Q: The target is a bacterial FAS1-like dehydratase domain-containing protein: MTLAEQEQDIEDLKTRFLNREFEERKFEILPEETVEYAITCGETGARFTDPNHPDFQAPATYPSRLAGRATPEDFPDLGGMGMDAGKGVEPLAPIKPGQTLTGKSHLHDIYTKTGRSGRMIFLVTRMELFSEDGTHVANSDTRTVIREKIK

The starting nanobody, numbered sequentially along its chain, is: EVQLVESGGGVVQPGGSLRLSCAASGFTFSDYSMYWYRQAAGIERELIASISADGITNYVDSVKGRFTISRDNSENTMYLQMNSLRAEDTGLYYCAKLDYDPDENDYDNLEDFLVWGQGTLVTVSS

The predicted pose of the binder on its target:
Amino acid sequence: MTLAEQEQDIEDLKTRFLNREFEERKFEILPEETVEYAITCGETGARFTDPNHPDFQAPATYPSRLAGRATPEDFPDLGGMGMDAGKGVEPLAPIKPGQTLTGKSHLHDIYTKTGRSGRMIFLVTRMELFSEDGTHVANSDTRTVIREKIK
Amino acid sequence: EVQLVESGGGVVQPGGSLRLSCAASGFTFSDYSMYWYRQAAGIERELIASISADGITNYVDSVKGRFTISRDNSENTMYLQMNSLRAEDTGLYYCAKLDYDPDENDYDNLEDFLVWGQGTLVTVSS
Repeated sequence: MTLAEQEQDIEDLKTRFLNREFEERKFEILPEETVEYAITCGETGARFTDPNHPDFQAPATYPSRLAGRATPEDFPDLGGMGMDAGKGVEPLAPIKPGQTLTGKSHLHDIYTKTGRSGRMIFLVTRMELFSEDGTHVANSDTRTVIREKIK
Repeated sequence: EVQLVESGGGVVQPGGSLRLSCAASGFTFSDYSMYWYRQAAGIERELIASISADGITNYVDSVKGRFTISRDNSENTMYLQMNSLRAEDTGLYYCAKLDYDPDENDYDNLEDFLVWGQGTLVTVSS
């Protein structure tokens, strides 16, 4: 497969899949779980650890614990299994425990790197998270790396 | 310190079964995807199965339908149930975790950031 053919394959995937929502998932945000997460992360502030605090909220990075599919069900087999290659959270508004968030996932980016063992394909899935009142509270990105096998 | 300890390997006849375990410590096990690799003589380590933090599983074709990966987050343990074993399944089996930070790492060689156990030997012979 030539370099030009490889680049066209990636552009075809982008055309078919980028920015297409492929999953909607609900997440119950339990106070005891957000408090446990806060303690694990070393958060000592009462707003994160005391459910009776008037500004009780999840730590801003809590969405990193919320997961869905890393790829669309109809995404093609690229010759290898994906591995988790990192998570990122963009907080946008406070998350109040005791509610159910709606996560809407789309494939946000596809890019490649070529290493000594061949081409690696990176997929970035963005889960947009919404509170019950519709507020966009966070983006949670999951990066997947696939080592393409040449045969 | 991240530690992964495999167990459950042994000698078994073709068609037999084994169950491997991977005991994990030094990290929040329930937050991470976990992986099984195997290494036969003369071959590079091969990723054969994965399980996400939420329990979503994937397999390579050569083991699909015969092997089952699972996890018990309360015991910080991952498992690989191996059925219908064949001679070509002989090898050293490793559990692995990817220790990658996208804010601090610039990858050309993904394998440099895998954390491995010591491996457990599976021998399939008559």

A: All structures and binding outcomes here are predictions, with no affinity measurements behind them.

Q: The first trial changes the binder by D31E, L98M and E111D. D31 has no stable contact, L98 rests against target M83, and E111 forms a salt bridge with target R147. What happens?

A: Predicted binding is essentially unchanged, so the start remains the baseline. E31's backbone hydrogen-bonds to target K87, M98 touches target M83 and D84, and D111 keeps the salt bridge. These conservative changes probably preserve the chemistry that matters.

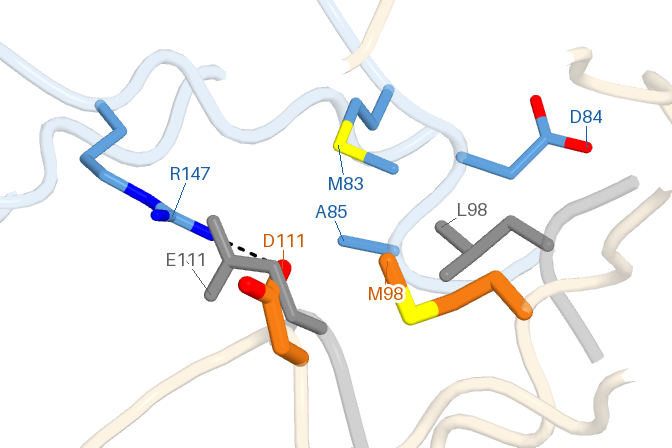
Binder changes L98M and E111D are shown with old side chains in gray, new ones in orange, and target M83, D84 and R147 in blue. Dashes in these pictures mark polar contacts in a single prediction; a bond that most other predictions lack is treated as absent in the text.

Q: What about Y35F, Y59Q and L98N? Y35 and L98 both contact target M83, Y35 also hydrogen-bonds to target D84's backbone, and Y59 grazes target M81.

A: Predicted affinity decreases sharply, and no reliable binding pose emerges. Phenylalanine lacks the hydrogen-bonding hydroxyl, and asparagine puts a polar group against methionine. Either could hurt, but the changes cannot be judged separately.

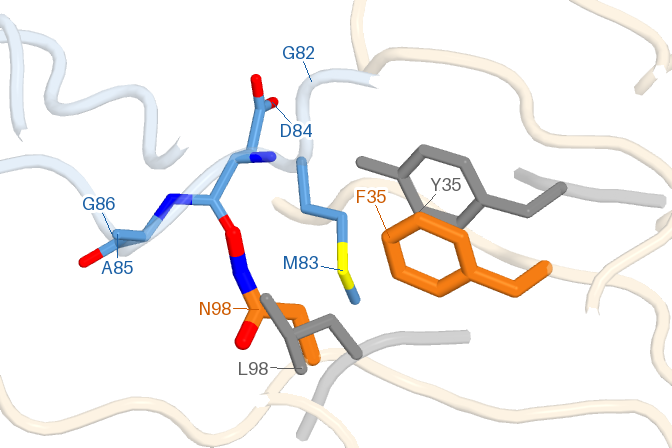
Binder changes L98N and Y35F appear with target M83, D84 and A85.

Q: L110 sits against target M120 and V145. How does L110W fare?

A: It ranks lower than the baseline. The binder's placement is uncertain, but tryptophan may be too bulky for this hydrophobic patch.

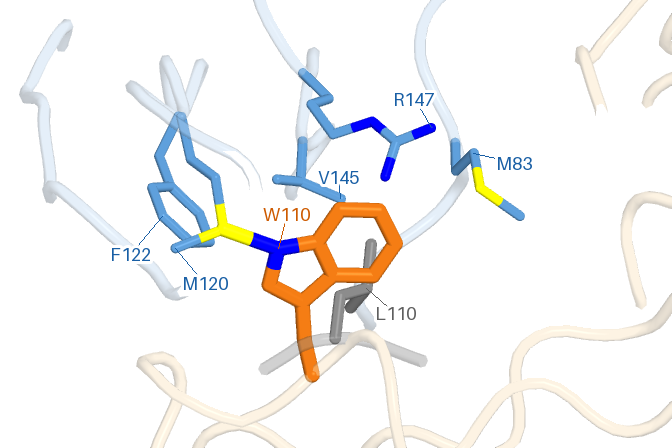
Binder change L110W is drawn with target M120, F122 and V145.

Q: And L98G, D108E and L114G? L98 leans on target M83, which L114 only brushes, while D108 lightly touches target G115, R116 and M120.

A: This variant ranks far worse, with no dependable pose. The glycines remove hydrophobic side chains and may loosen CDR3, the binder's third binding loop, though no single change can be blamed.

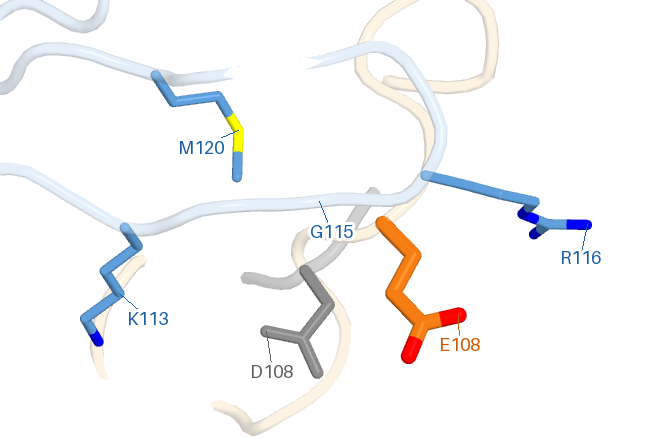
Binder change D108E appears with target G115, R116 and M120.

Q: N109 makes only glancing contact with target R116. What does N109D do?

A: It is expected to enhance affinity and becomes the baseline. D109 lies against target R116 and S117, hydrogen-bonds to that serine's side chain and backbone, and forms a salt bridge with target R147. Binder Y100 also gains contact with target F122. A negative charge on a similarly sized side chain probably suits this arginine-rich spot.

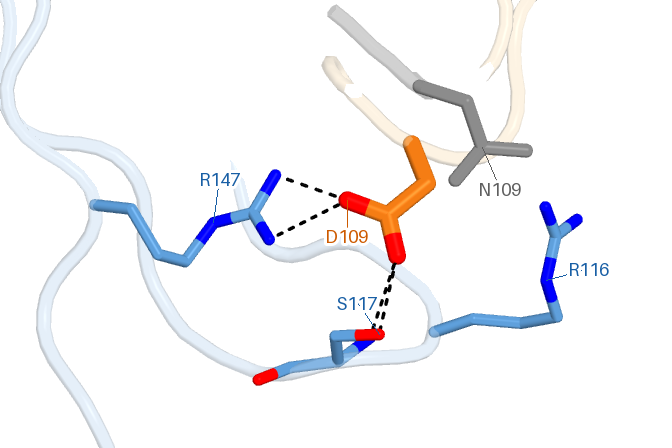
Binder change N109D is shown with target R116, S117 and R147.

Q: Y100 now touches target A85 and F122. What comes of Y100W?

A: Predicted binding is reduced, so tyrosine stays. Tryptophan touches the same residues, and the contacts do not explain the drop.

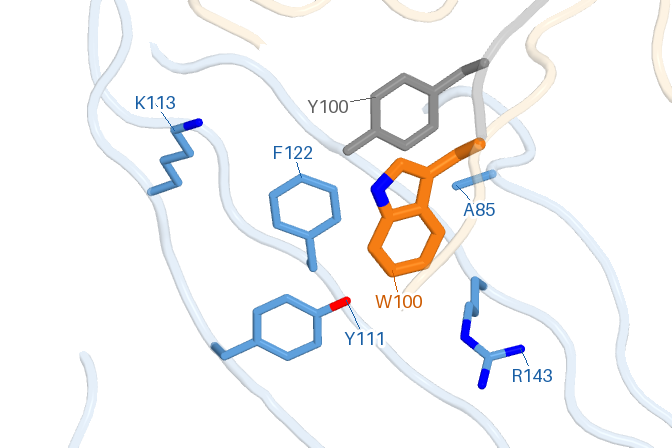
Binder change Y100W appears with target A85, Y111 and F122.

Q: How about D109Q, where the aspartate engages target R116, S117 and R147?

A: Predicted affinity decreases. Glutamine hydrogen-bonds to target R116 and S117 but has no salt bridge to R147, suggesting that the charge matters. The binder keeps D109.

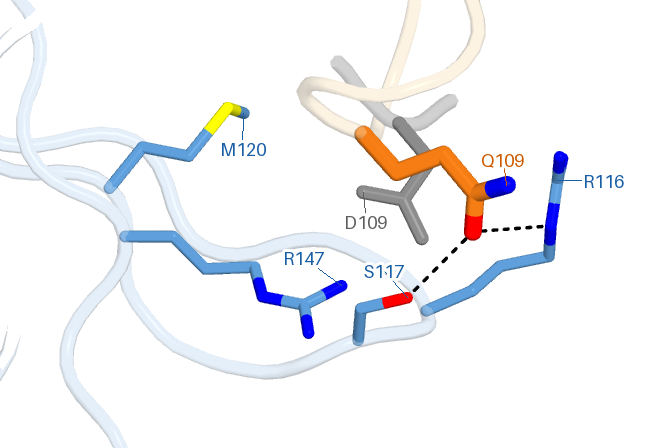
Binder change D109Q is drawn with target R116, S117 and R147.

Q: In this baseline, L110 contacts target M83, M120 and V145. What happens with L110V?

A: It ranks higher and is carried forward. Valine still meets target M120 and V145, and binder Y107 gains a backbone hydrogen bond to target K113. The smaller side chain may let the loop settle differently in this sequence.

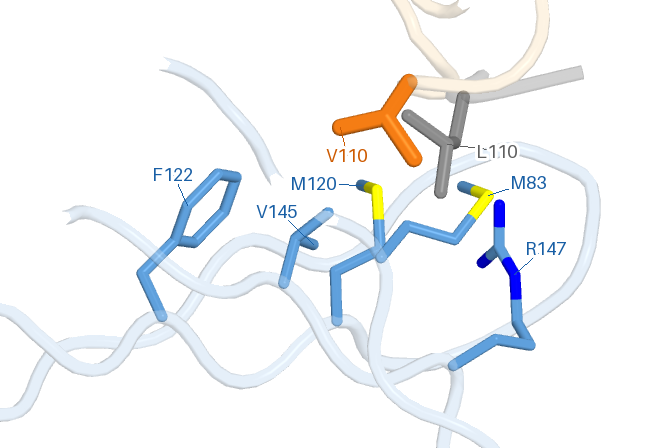
Binder change L110V appears with target M83, M120 and V145.

Q: What about L98M alone, with L98 lying against target M83 and A85?

A: It ranks about the same and is not kept. Methionine retains target M83 but loses A85. Elsewhere, binder D31 gains a salt bridge to target R65, while binder D109 loses a hydrogen bond to target R116's backbone. Such gains and losses may cancel.

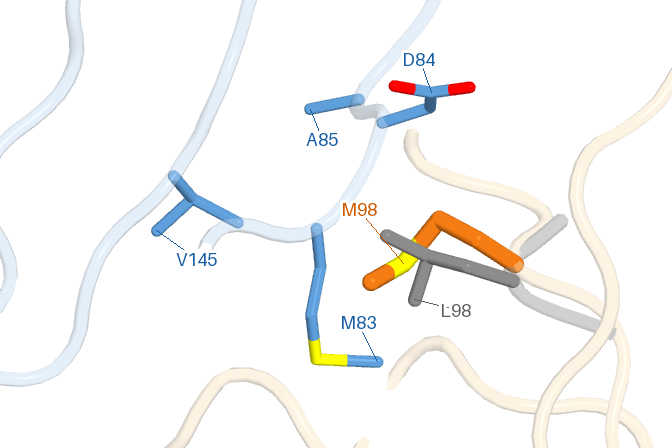
Binder change L98M is shown with target M83, D84 and A85.

Q: The next trial combines L98M, V110L and F113L. L98 touches target M83 and A85, V110 touches target M120 and V145, and F113 has no consistent contact. How does it compare?

A: Predicted binding is improved, and all three enter the baseline. M98 contacts target M83, L110 spans target M83, M120, V145 and R147, and L113 grazes target F122. Binder Y100 gains a hydrogen bond to target Y111 and binder D31 pairs with target R65, although binder D109 loses its hydrogen bonds to the target backbone.

L98M alone is neutral and V110L undoes a favorable change, so the benefit may come from F113L or from the combination reshaping CDR3. This trial cannot distinguish the two.

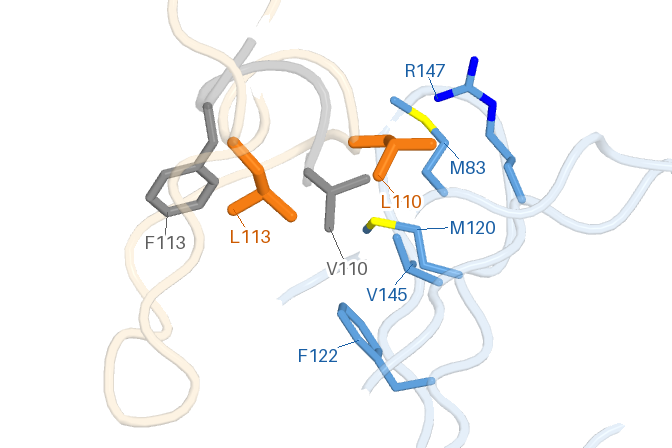
Binder changes V110L and F113L appear with target M83, M120, F122 and V145.

Q: What of N58Y, D108W and D109E? N58 touches target M81. D108 has a salt bridge and a backbone hydrogen bond with target R116, while D109 pairs with target R116 and R147 and hydrogen-bonds to S117.

A: Together they are expected to reduce affinity, so the baseline stands. Y58 still touches target M81, W108 keeps the backbone bond, and E109 holds target S117 and R147. Both salt bridges to target R116 disappear, a plausible cost that cannot be assigned to one change.

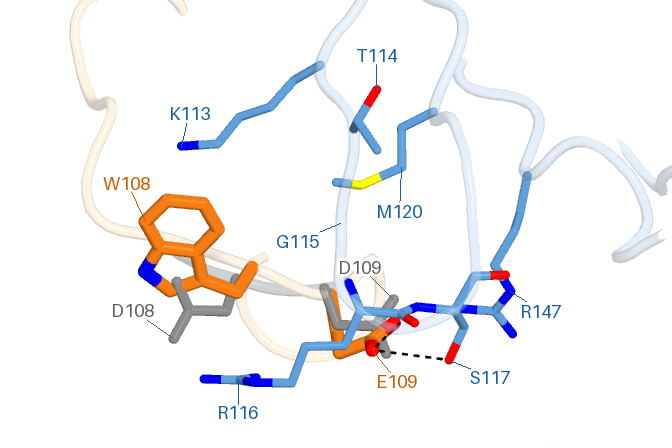
Binder changes D109E and D108W are drawn with target K113, R116, S117 and R147.

Q: And Y35L, S50F and Y100W? Y35 engages target M83 and D84, and S50 skims target M81. Y100 rests on target A85, F122 and R143 and hydrogen-bonds to target Y111.

A: Predicted binding is greatly reduced, and the binder shifts position. F50 contacts target M81 and M83, and W100 spreads over a wider surface, but L35 loses the hydrogen bond and scarcely reaches target M83. Losing that anchor while adding bulk may displace the binder, so more contact need not mean a better fit.

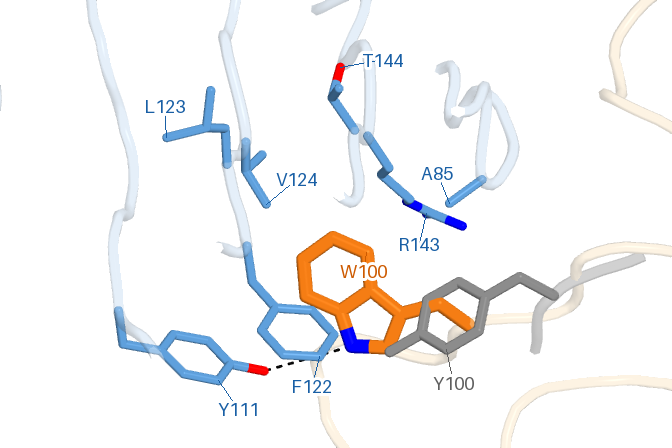
Binder change Y100W appears with target A85, Y111, F122, V124 and R143.

Q: Back on the baseline, what does Y100S do to a design whose tyrosine contacts target A85, Y111, F122 and R143?

A: The design ranks worse. Serine makes no lasting contact, probably because it is too short. New salt bridges from binder D101 and D103 to target R143 apparently do not compensate.

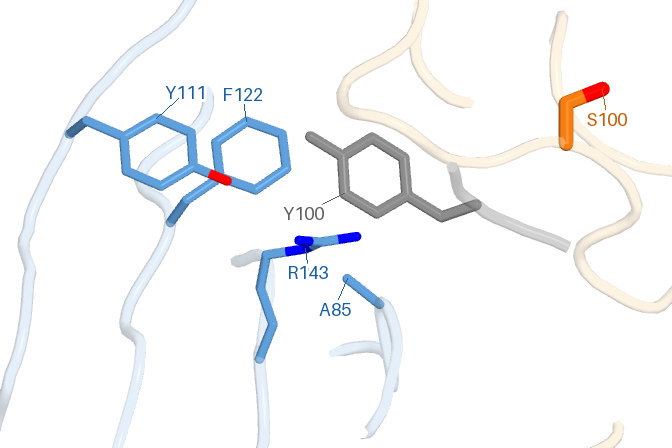
Binder change Y100S is shown with target A85, Y111, F122 and R143.

Q: Y107 lies against target K113 and M120, and its backbone hydrogen-bonds to that lysine. How does Y107N fare?

A: Predicted affinity decreases. Asparagine only brushes target T114 and G115. Binder D108 also loses its backbone bond to target R116, and binder D109 its salt bridge to target R147, so the tyrosine may help position its neighbors.

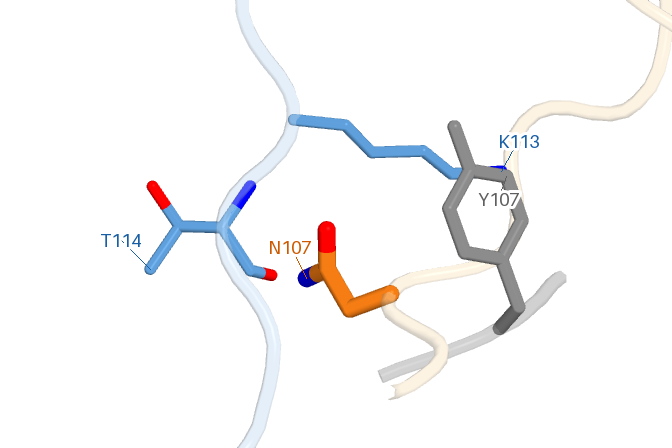
Binder change Y107N appears with target K113 and T114, the old binder overlaid on the new pose.

Q: And Y107H, replacing that same tyrosine beside target K113 and M120?

A: It also ranks lower, so tyrosine stays. Histidine makes only faint contact with those residues, and binder D109 again loses its salt bridge to target R147. A smaller, more polar ring seems an inadequate substitute.

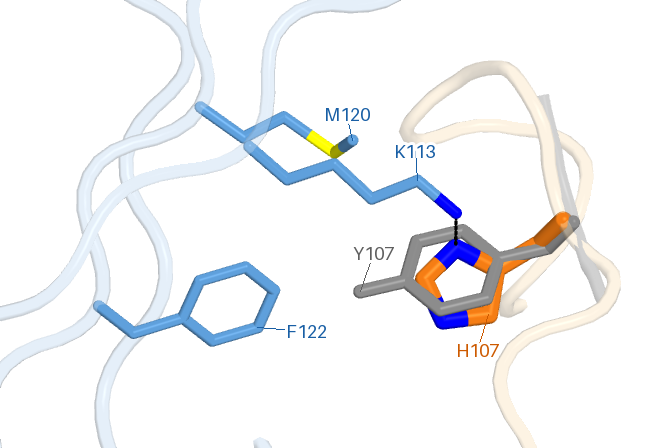
Binder change Y107H is drawn with target K113, M120 and F122.

Q: Which design ranks highest overall?

A: The one carrying L98M, N109D and F113L, which ranks far better than the start and has a confidently predicted interface: EVQLVESGGGVVQPGGSLRLSCAASGFTFSDYSMYWYRQAAGIERELIASISADGITNYVDSVKGRFTISRDNSENTMYLQMNSLRAEDTGLYYCAKMDYDPDENDYDDLEDLLVWGQGTLVTVSS

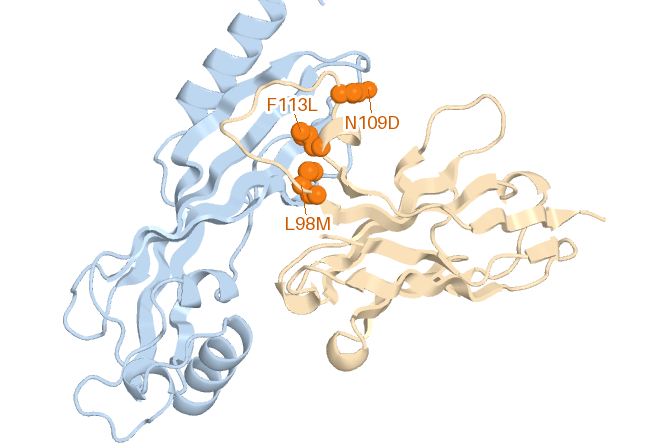
The final complex shows the target in pale blue and the binder in pale orange, with side chains that differ from the start as orange spheres.

Q: What does this target want from a binder?

A: The predictions favor hydrophobic contact around target M83, M120 and V145, with acidic partners for nearby arginines. On the binder, that means leucine or methionine at 98, and valine or leucine at 110, depending on the surrounding sequence. Aspartate at 109 has the clearest support among the charges, while binder D108 and E111 add modelled salt bridges to target R116 and R147.

Tyrosine is favored at binder positions 100 and 107, and probably at 35, where it hydrogen-bonds to target D84's backbone, although that position only changes alongside others. The predictions argue against tryptophan at 100 or 110, smaller polar residues at 100 or 107, and a neutral amide at 109. Glycine or asparagine at 98 also looks unfavorable, on evidence from combined changes alone.